# Mutating a minibinder against a DUF2116 zinc-ribbon protein

The starting design is a 67-residue minibinder that lays its first helix and neighbouring strands against a mostly helical patch of its target, a DUF2116 family Zn-ribbon domain-containing protein from a Bacteroidales bacterium.

Target sequence: MGYDKNIRKMPVCLECGNRIRYGRTDKKFCCEDCRTKHHNDLARAGRSFRNKVIAIINRNYEILDGILRMGMDSADLVDLSALGFAPGMVTSYRHIGKHDVFTCYDIKYIMTKTRIYSIVKINNLSVNLQIKTEMKDQ

Starting binder: SDINKRQLEILKKYYKKHPGLNTYPIGFDEKRQLLYMKDKKSDTVYVVDADGNIIEEISLEEFEKLQ

Structure prediction before any mutation:
Amino acid sequence: MGYDKNIRKMPVCLECGNRIRYGRTDKKFCCEDCRTKHHNDLARAGRSFRNKVIAIINRNYEILDGILRMGMDSADLVDLSALGFAPGMVTSYRHIGKHDVFTCYDIKYIMTKTRIYSIVKINNLSVNLQIKTEMKDQ
Amino acid sequence: SDINKRQLEILKKYYKKHPGLNTYPIGFDEKRQLLYMKDKKSDTVYVVDADGNIIEEISLEEFEKLQ
């Protein structure tokens, strides 16, 4: 009962910052519009960040796919960096034997400090299983 | 190899000369030393010479017939 007449005990709206004038003391938003805007803003920010990360991985894929389409199976990291390749942005990694094996979506490659090689498109629904099978020969 | 280095040098020259285009490589003709660059949003394929110059525009359908 003190809550409906003592706004100093009431929280502030998480979206607009105004003191919530009515309701429970655990109320987070002053109105439906603020609640909706707040949740939509959070969802948009989350999607924006994930889209940026995906764009970097997609750019790596474009570079690797282009290398394969030009008939190549290896490249120096210096040349890849000039094309915008981000070596840390991968979809999987496994150290098998003496090799660091990576994937970018359906493209597999081995990477050292200075180059990538054995670039190949893997035809699979089980990317990890194919990588594991190929590396057993080491 | 020397072949891999050559193709990447052509690609780097192309990107430097055409930074406003949104394209990616889809093929390379070894005998003619031609690079094929597909526009991401249109049906256009740019035919690129060893200096990174666009010398021809073809459709994706025309490119696929070359395969």
């Amino acid at each position: 009962m003190g809550y409906d007449k003592n706004i100093r005990k009431m929280p502030v709206c998480l979206e607009c910052g105004n003191r919530i004038r009515y309701g429970r003391t655990d109320k987070k938003f002053c109105c439906e519009d603020c609640r909706t805007k707040h949740h939509n803003d959070l969802a948009r920010a989350g999607r924006s960040f994930r889209n940026k990360v995906i764009a970097i991985i997609n750019r790596n894929y474009e570079i690797l796919d282009g290398i394969l389409r030009m008939g190549m199976d290896s490249a120096d990291l210096v040349d890849l960096s000039a094309l915008g390749f981000a070596p840390g942005m991968v979809t999987s990694y496994r150290h098998i034997g003496k090799h660091d094996v990576f994937t970018c979506y359906d493209i597999k490659y081995i990477m050292t400090k200075t180059r990538i090689y054995s670039i190949v498109k893997i035809n699979n629904l089980s990317v990890n299983l194919q990588i594991k099978t190929e590396m057993k020969d080491q | 190899s020397d072949i891999n280095k050559r193709q990447l040098e052509i690609l780097k020259k192309y990107y430097k000369k055409h930074p406003g285009l949104n394209t990616y490589p889809i093929g390379f003709d070894e005998k003619r030393q031609l690079l094929y660059m597909k526009d991401k949003k249109s049906d256009t394929v740019y035919v690129v010479d060893a200096d990174g110059n666009i010398i021809e525009e073809i459709s994706l359908e025309e490119f696929e017939k070359l395969q």

The binder's Gln7, Leu11, Pro25, Phe28 and Leu35 gather around target Met70, while its Asn4, Gln7 and Leu8 meet target Met72. Salt bridges join binder Lys12 to target Asp79 and binder Lys40 to target Glu62. All structures and outcomes here are computed, so each ranking reflects a modelled interface rather than an experiment.

Below, residues belong to the binder unless identified as the target's, and each design is made from and compared with the best design so far.

## The start of the first helix

What happens with phenylalanine in place of Asn4 and threonine in place of Gly27?

Result: The design ranks far lower. Asn4 rests on target Met72 and hydrogen-bonds to target Ser74, a bond that a phenylalanine side chain cannot make. Gly27, in the first strand, only grazes target Arg69. The mutant cannot be placed reliably, and either mutation could be responsible.

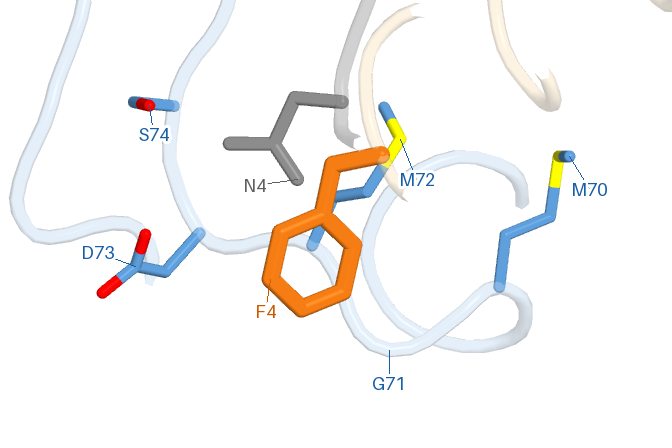
Phenylalanine in place of Asn4 near target Met72 and Ser74, with the old side chain gray, the new one orange and target residues blue. Throughout, dashed lines are the polar contacts of just the one model drawn; some don't hold up in repeat predictions, and the text doesn't count them.

What about tryptophan in place of Asn4 and aspartate in place of Ile26?

Result: Predicted affinity falls sharply. Tryptophan is much bulkier than the asparagine beside target Ser74. Aspartate could in principle pair with target Arg69, where Ile26 packs, but no dependable complex emerges to support that idea.

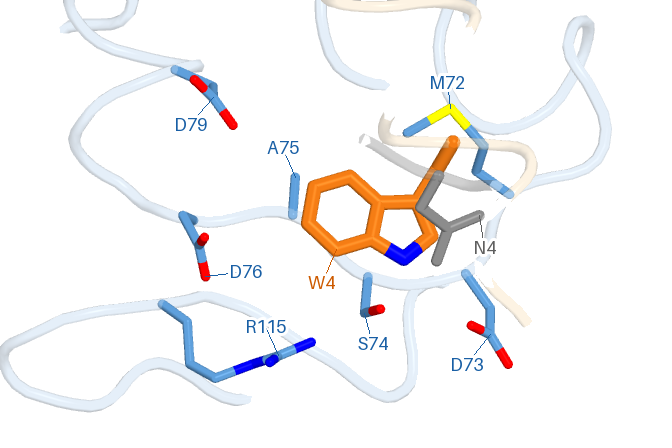
Tryptophan in place of Asn4, laid onto the earlier pose near target Met72, Ser74 and Asp76.

How does the binder fare with serine in place of Asn4 and alanine in place of Met37?

Result: It ranks worse, and its position on the target becomes uncertain. Serine is polar but may be too short to reproduce the contacts of Asn4. Met37, in the second strand, has no consistent target contact, so any effect there may act through the binder's fold.

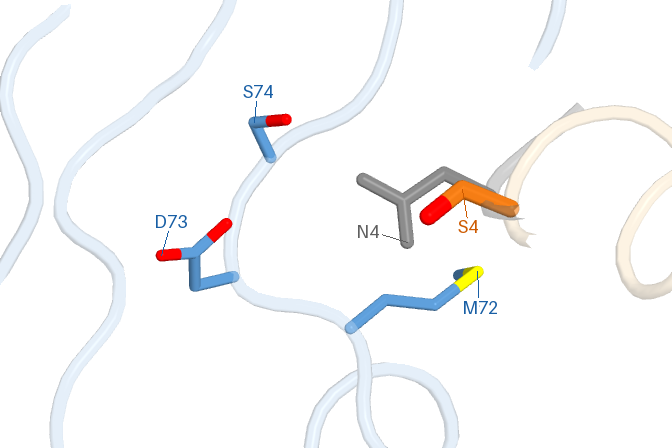
Serine in place of Asn4, beside target Met72, Asp73 and Ser74.

## Around target Met70 and Glu62

What follows from asparagine in place of Pro25 and methionine in place of Leu35?

Result: The design is predicted to bind far worse. Both original strand residues pack against target Met70, and Pro25 also covers target Gly66. Exchanging a rigid ring for a polar group, and leucine for a more flexible chain, may loosen this hydrophobic cluster, though there is no trustworthy pose to check.

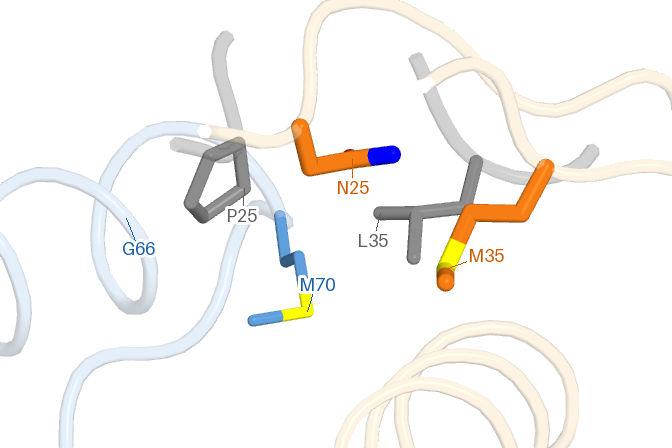
Asparagine in place of Pro25 and methionine in place of Leu35, with target Gly66 and Met70.

How do valine in place of Gln7 and arginine in place of Lys40 compare?

Result: The pair ranks much lower, with no settled binding position. Gln7 touches target Met70 and Met72 and hydrogen-bonds to the former's backbone, which valine's side chain cannot do. Arginine keeps the charge that loop residue Lys40 offers target Glu62, but changes its shape.

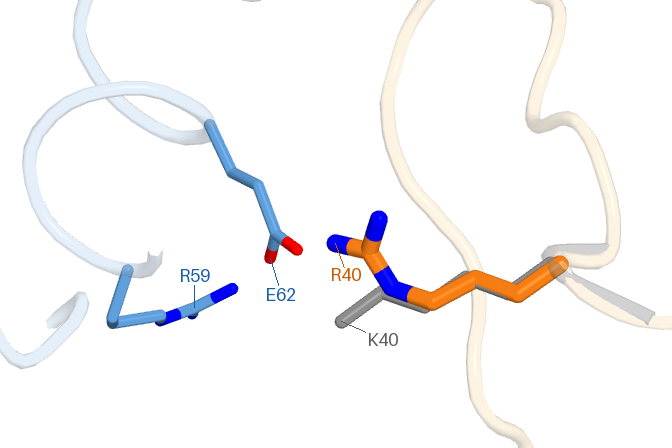
Arginine in place of Lys40, laid onto the earlier pose near target Arg59 and Glu62.

What happens with tyrosine in place of Lys12 and arginine in place of Lys40?

Result: Predicted affinity decreases greatly, and the complex is poorly defined. Lys12 lies against target Leu83 and pairs with target Asp79, and neutral tyrosine gives up that salt bridge. Arg40, shared with the previous design, may also contribute.

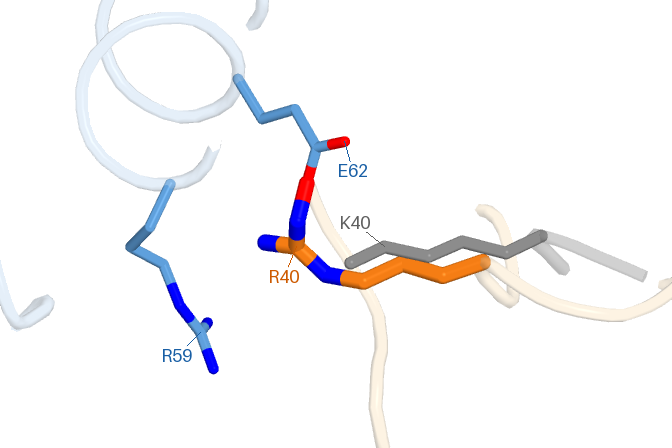
Arginine in place of Lys40, with target Arg59 and Glu62.

## The helix beside target Asp79

What does asparagine in place of Glu9 do?

Result: Predicted affinity is essentially unchanged. Glu9 sits near the like charge of target Asp79, whereas Asn9 makes no lasting contact. Lys5 gains a salt bridge to target Asp76, and Asn4 a hydrogen bond to the backbone of target Ser74. These favorable-looking changes do not explain the flat outcome, and the mutation is not kept.

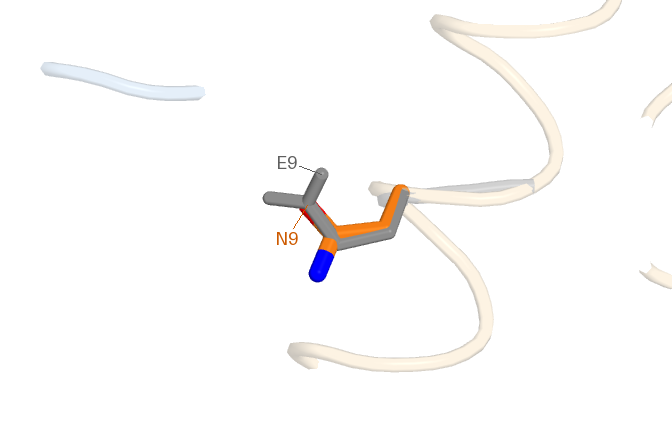
Asparagine in place of Glu9, with the old binder laid onto the new pose and no target residue close enough to draw.

What about phenylalanine in place of Leu8 and alanine in place of Lys40?

Result: This design ranks far worse and has no reliable placement. Leu8 fits against target Met72 and Asp79, where a ring may be too bulky, and alanine cannot form the salt bridge to target Glu62. This design cannot separate the two effects.

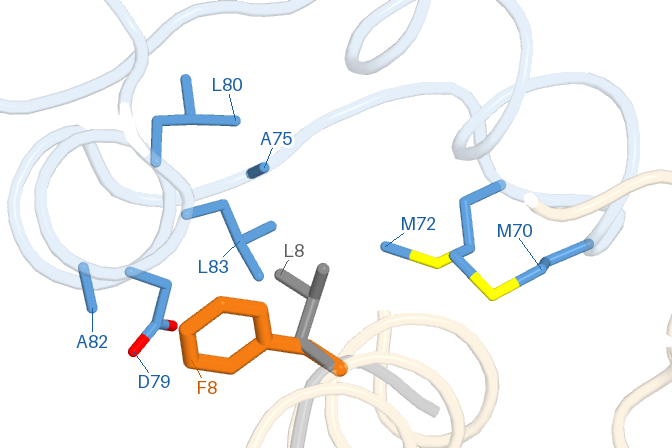
Phenylalanine in place of Leu8, laid onto the earlier pose near target Met72, Ala75, Asp79 and Leu83.

How does the binder respond to isoleucine in place of Lys5 and glutamate in place of Pro25?

Result: It is predicted to bind much worse. Lys5 lightly touches target Asp76 and Asp79, so isoleucine removes a complementary charge. Glutamate brings a charge to where proline covered target Gly66 and Met70. Either could hurt, but the new contacts are too uncertain to read.

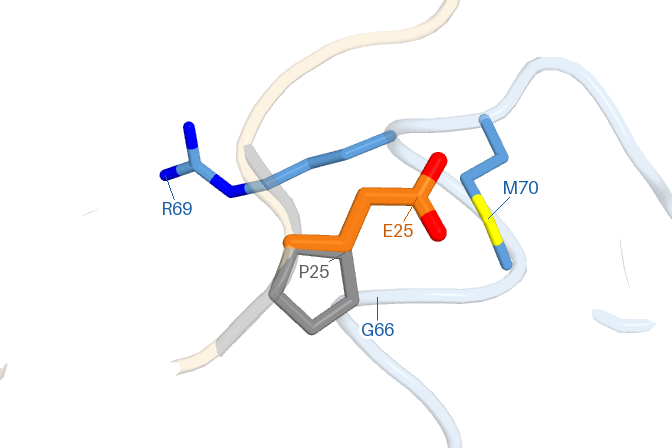
Glutamate in place of Pro25, laid onto the earlier pose near target Gly66, Arg69 and Met70.

## The strands and their neighbours

What comes of leucine in place of Ile26?

Result: Predicted affinity rises, making this the best design so far. Ile26 packs against target Arg69, which Leu26 only brushes. Elsewhere, Asn4 gains a hydrogen bond to the backbone of target Ser74, Lys5 pairs with target Asp76 and Leu8 reaches target Ala75, while Gln7 loses its bond to the backbone of target Met70. The benefit may therefore be indirect, through the seating of the helix. Leu26 is carried forward.

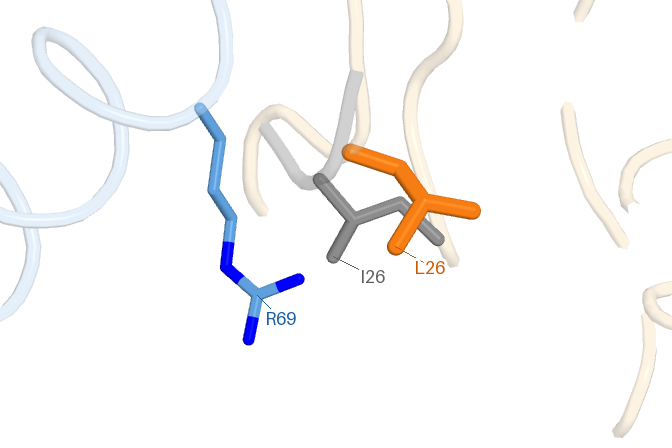
Leucine in place of Ile26, beside target Arg69.

What happens with glutamate in place of Leu8 and isoleucine in place of Leu35?

Result: The design ranks far lower, without a credible pose. Leu8 contacts target Met72, Ala75 and Asp79, so glutamate would probably be partly buried beside another acid. Isoleucine branches closer to the backbone than leucine and may fit target Met70 differently.

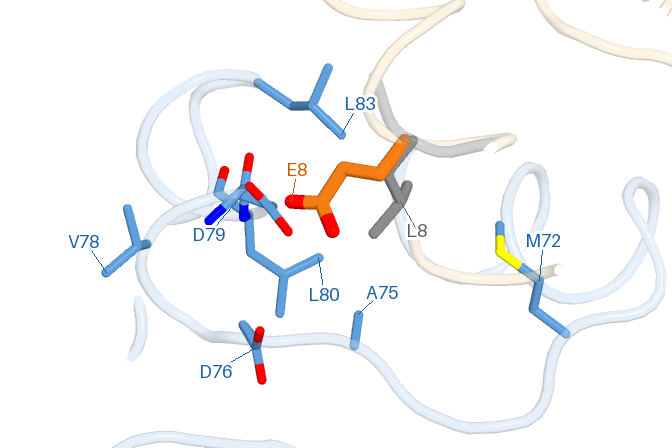
Glutamate in place of Leu8, laid onto the earlier pose near target Met72, Ala75 and Asp79.

What about tyrosine in place of Phe28 and threonine in place of Lys40?

Result: Predicted affinity falls steeply, leaving the binding position unclear. Tyrosine adds a polar hydroxyl to a ring that lies against target Met70, and short, neutral threonine forfeits the salt bridge to target Glu62. Either change could account for the loss.

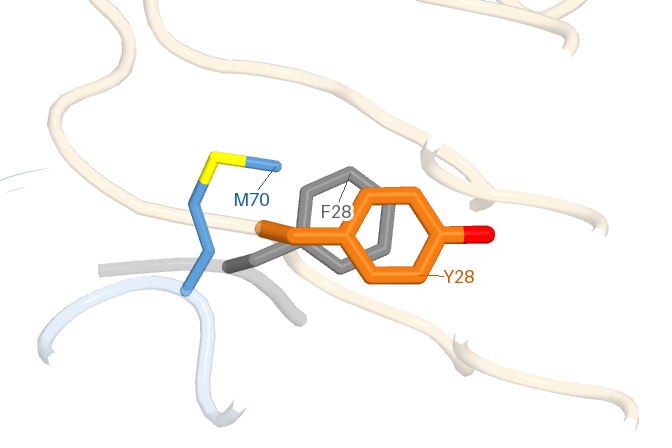
Tyrosine in place of Phe28, beside target Met70.

How do serine in place of Pro25 and arginine in place of Lys40 fare?

Result: Together they rank much worse, and no dependable arrangement appears. Serine offers target Gly66 and Met70 less nonpolar surface than proline, and arginine may meet target Glu62 less neatly than lysine. Both positions recur in lower-ranking designs, but always alongside another mutation.

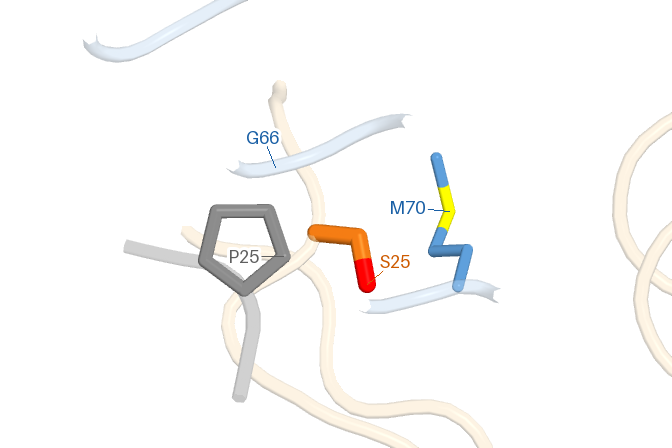
Serine in place of Pro25, with target Gly66 and Met70.

## The helix across target Met70, Met72 and Leu83

What follows from tyrosine in place of Leu11 and glutamate in place of Leu26?

Result: Predicted affinity increases greatly, and both mutations enter the best design so far. Tyr11 keeps leucine's contacts with target Met70 and Leu83 using a broader side chain, while Glu26 turns a glancing contact with target Arg69 into a salt bridge.

The binder also shifts. Gln7 packs against target Met70 and regains the bond to its backbone, and Tyr15 reaches target Arg59. Asn4 loses its hydrogen bonds to target Ser74, and Lys5 its bridge to target Asp76. The gain cannot be assigned to one mutation.

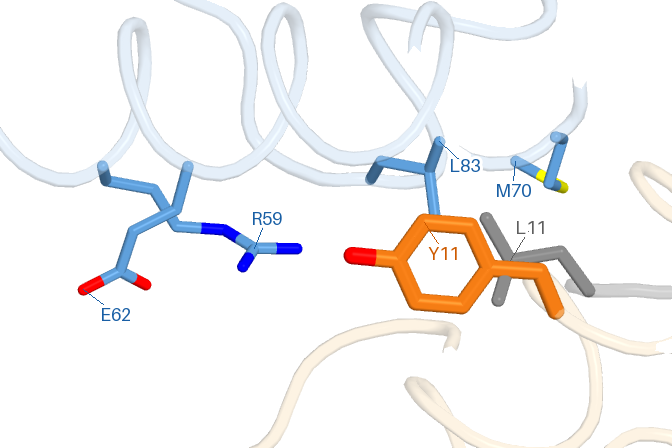
Tyrosine in place of Leu11, with target Arg59, Glu62, Met70 and Leu83.

What happens with lysine in place of Gln7 and leucine in place of Glu26?

Result: The design ranks higher and becomes the best design so far, keeping both mutations. Lys7 preserves the packing and backbone hydrogen bond at target Met70, and its long chain also lies against target Met72. Lys5 now pairs with target Asp76 and Asp79, and Leu8 gains contact with target Met72.

At target Arg69, Leu26 makes only slight contact, the salt bridge is gone and Tyr24 no longer packs. That bridge is evidently dispensable here, perhaps because the helix fits more closely.

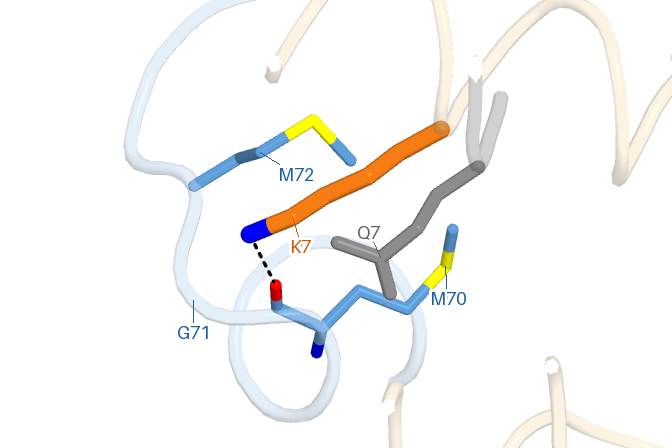
Lysine in place of Gln7, beside target Met70, Gly71 and Met72.

What does phenylalanine in place of Leu8 do by itself?

Result: The design is predicted to bind far worse, so Leu8 stays. The ring retains leucine's contacts with target Met72, Ala75 and Asp79 and adds target Ile67 and Leu83. However, Lys5 loses its salt bridges to target Asp76 and Asp79, and Lys12 loses contact with target Ala82. The larger side chain seems to reach further at the expense of its neighbours' fit.

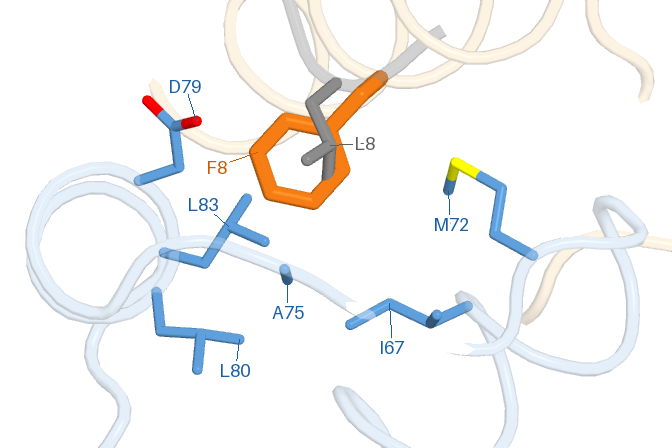
Phenylalanine in place of Leu8, among target Ile67, Met72, Ala75, Asp79 and Leu83.

## The whole interface

The best design overall has lysine in place of Gln7, tyrosine in place of Leu11 and leucine in place of Ile26. It ranks far higher than the start, and its interface is predicted with confidence.

Final binder: SDINKRKLEIYKKYYKKHPGLNTYPLGFDEKRQLLYMKDKKSDTVYVVDADGNIIEEISLEEFEKLQ

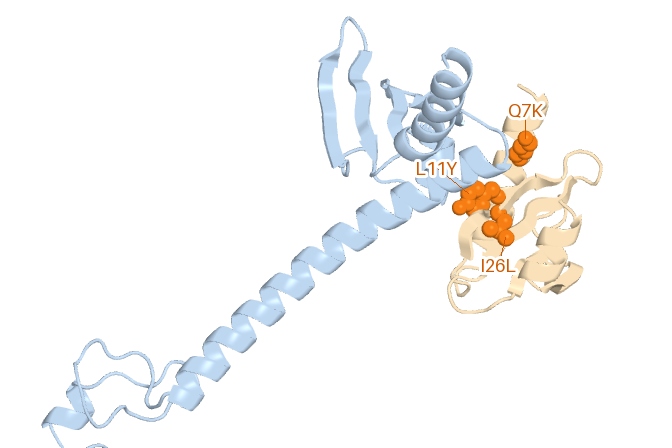
The final complex, with the target pale blue, the binder pale orange and side chains that differ from the start as orange spheres.

The predictions favor a binder that surrounds target Met70 with nonpolar surface, supplied by Tyr11, Pro25, Phe28, Leu35 and the stem of Lys7, whose tip hydrogen-bonds to the target backbone. Along the helix, they favor a medium-sized hydrophobic residue, Leu8, against target Met72 and Ala75, with aromatic Tyr11 and Tyr15 over target Leu83. Positive side chains complete the interface: Lys5 pairs with target Asp76 and Asp79, Lys12 with target Asp79, and Lys40 with target Glu62. Position 26 is more flexible, since leucine and glutamate both appear in improved designs.

The clearest thing to avoid is phenylalanine at position 8, which lowers predicted affinity by itself despite touching more of the target. Replacing Asn4, Pro25, Leu35 or Lys40 also consistently accompanies lower rankings, although that evidence comes entirely from paired mutations.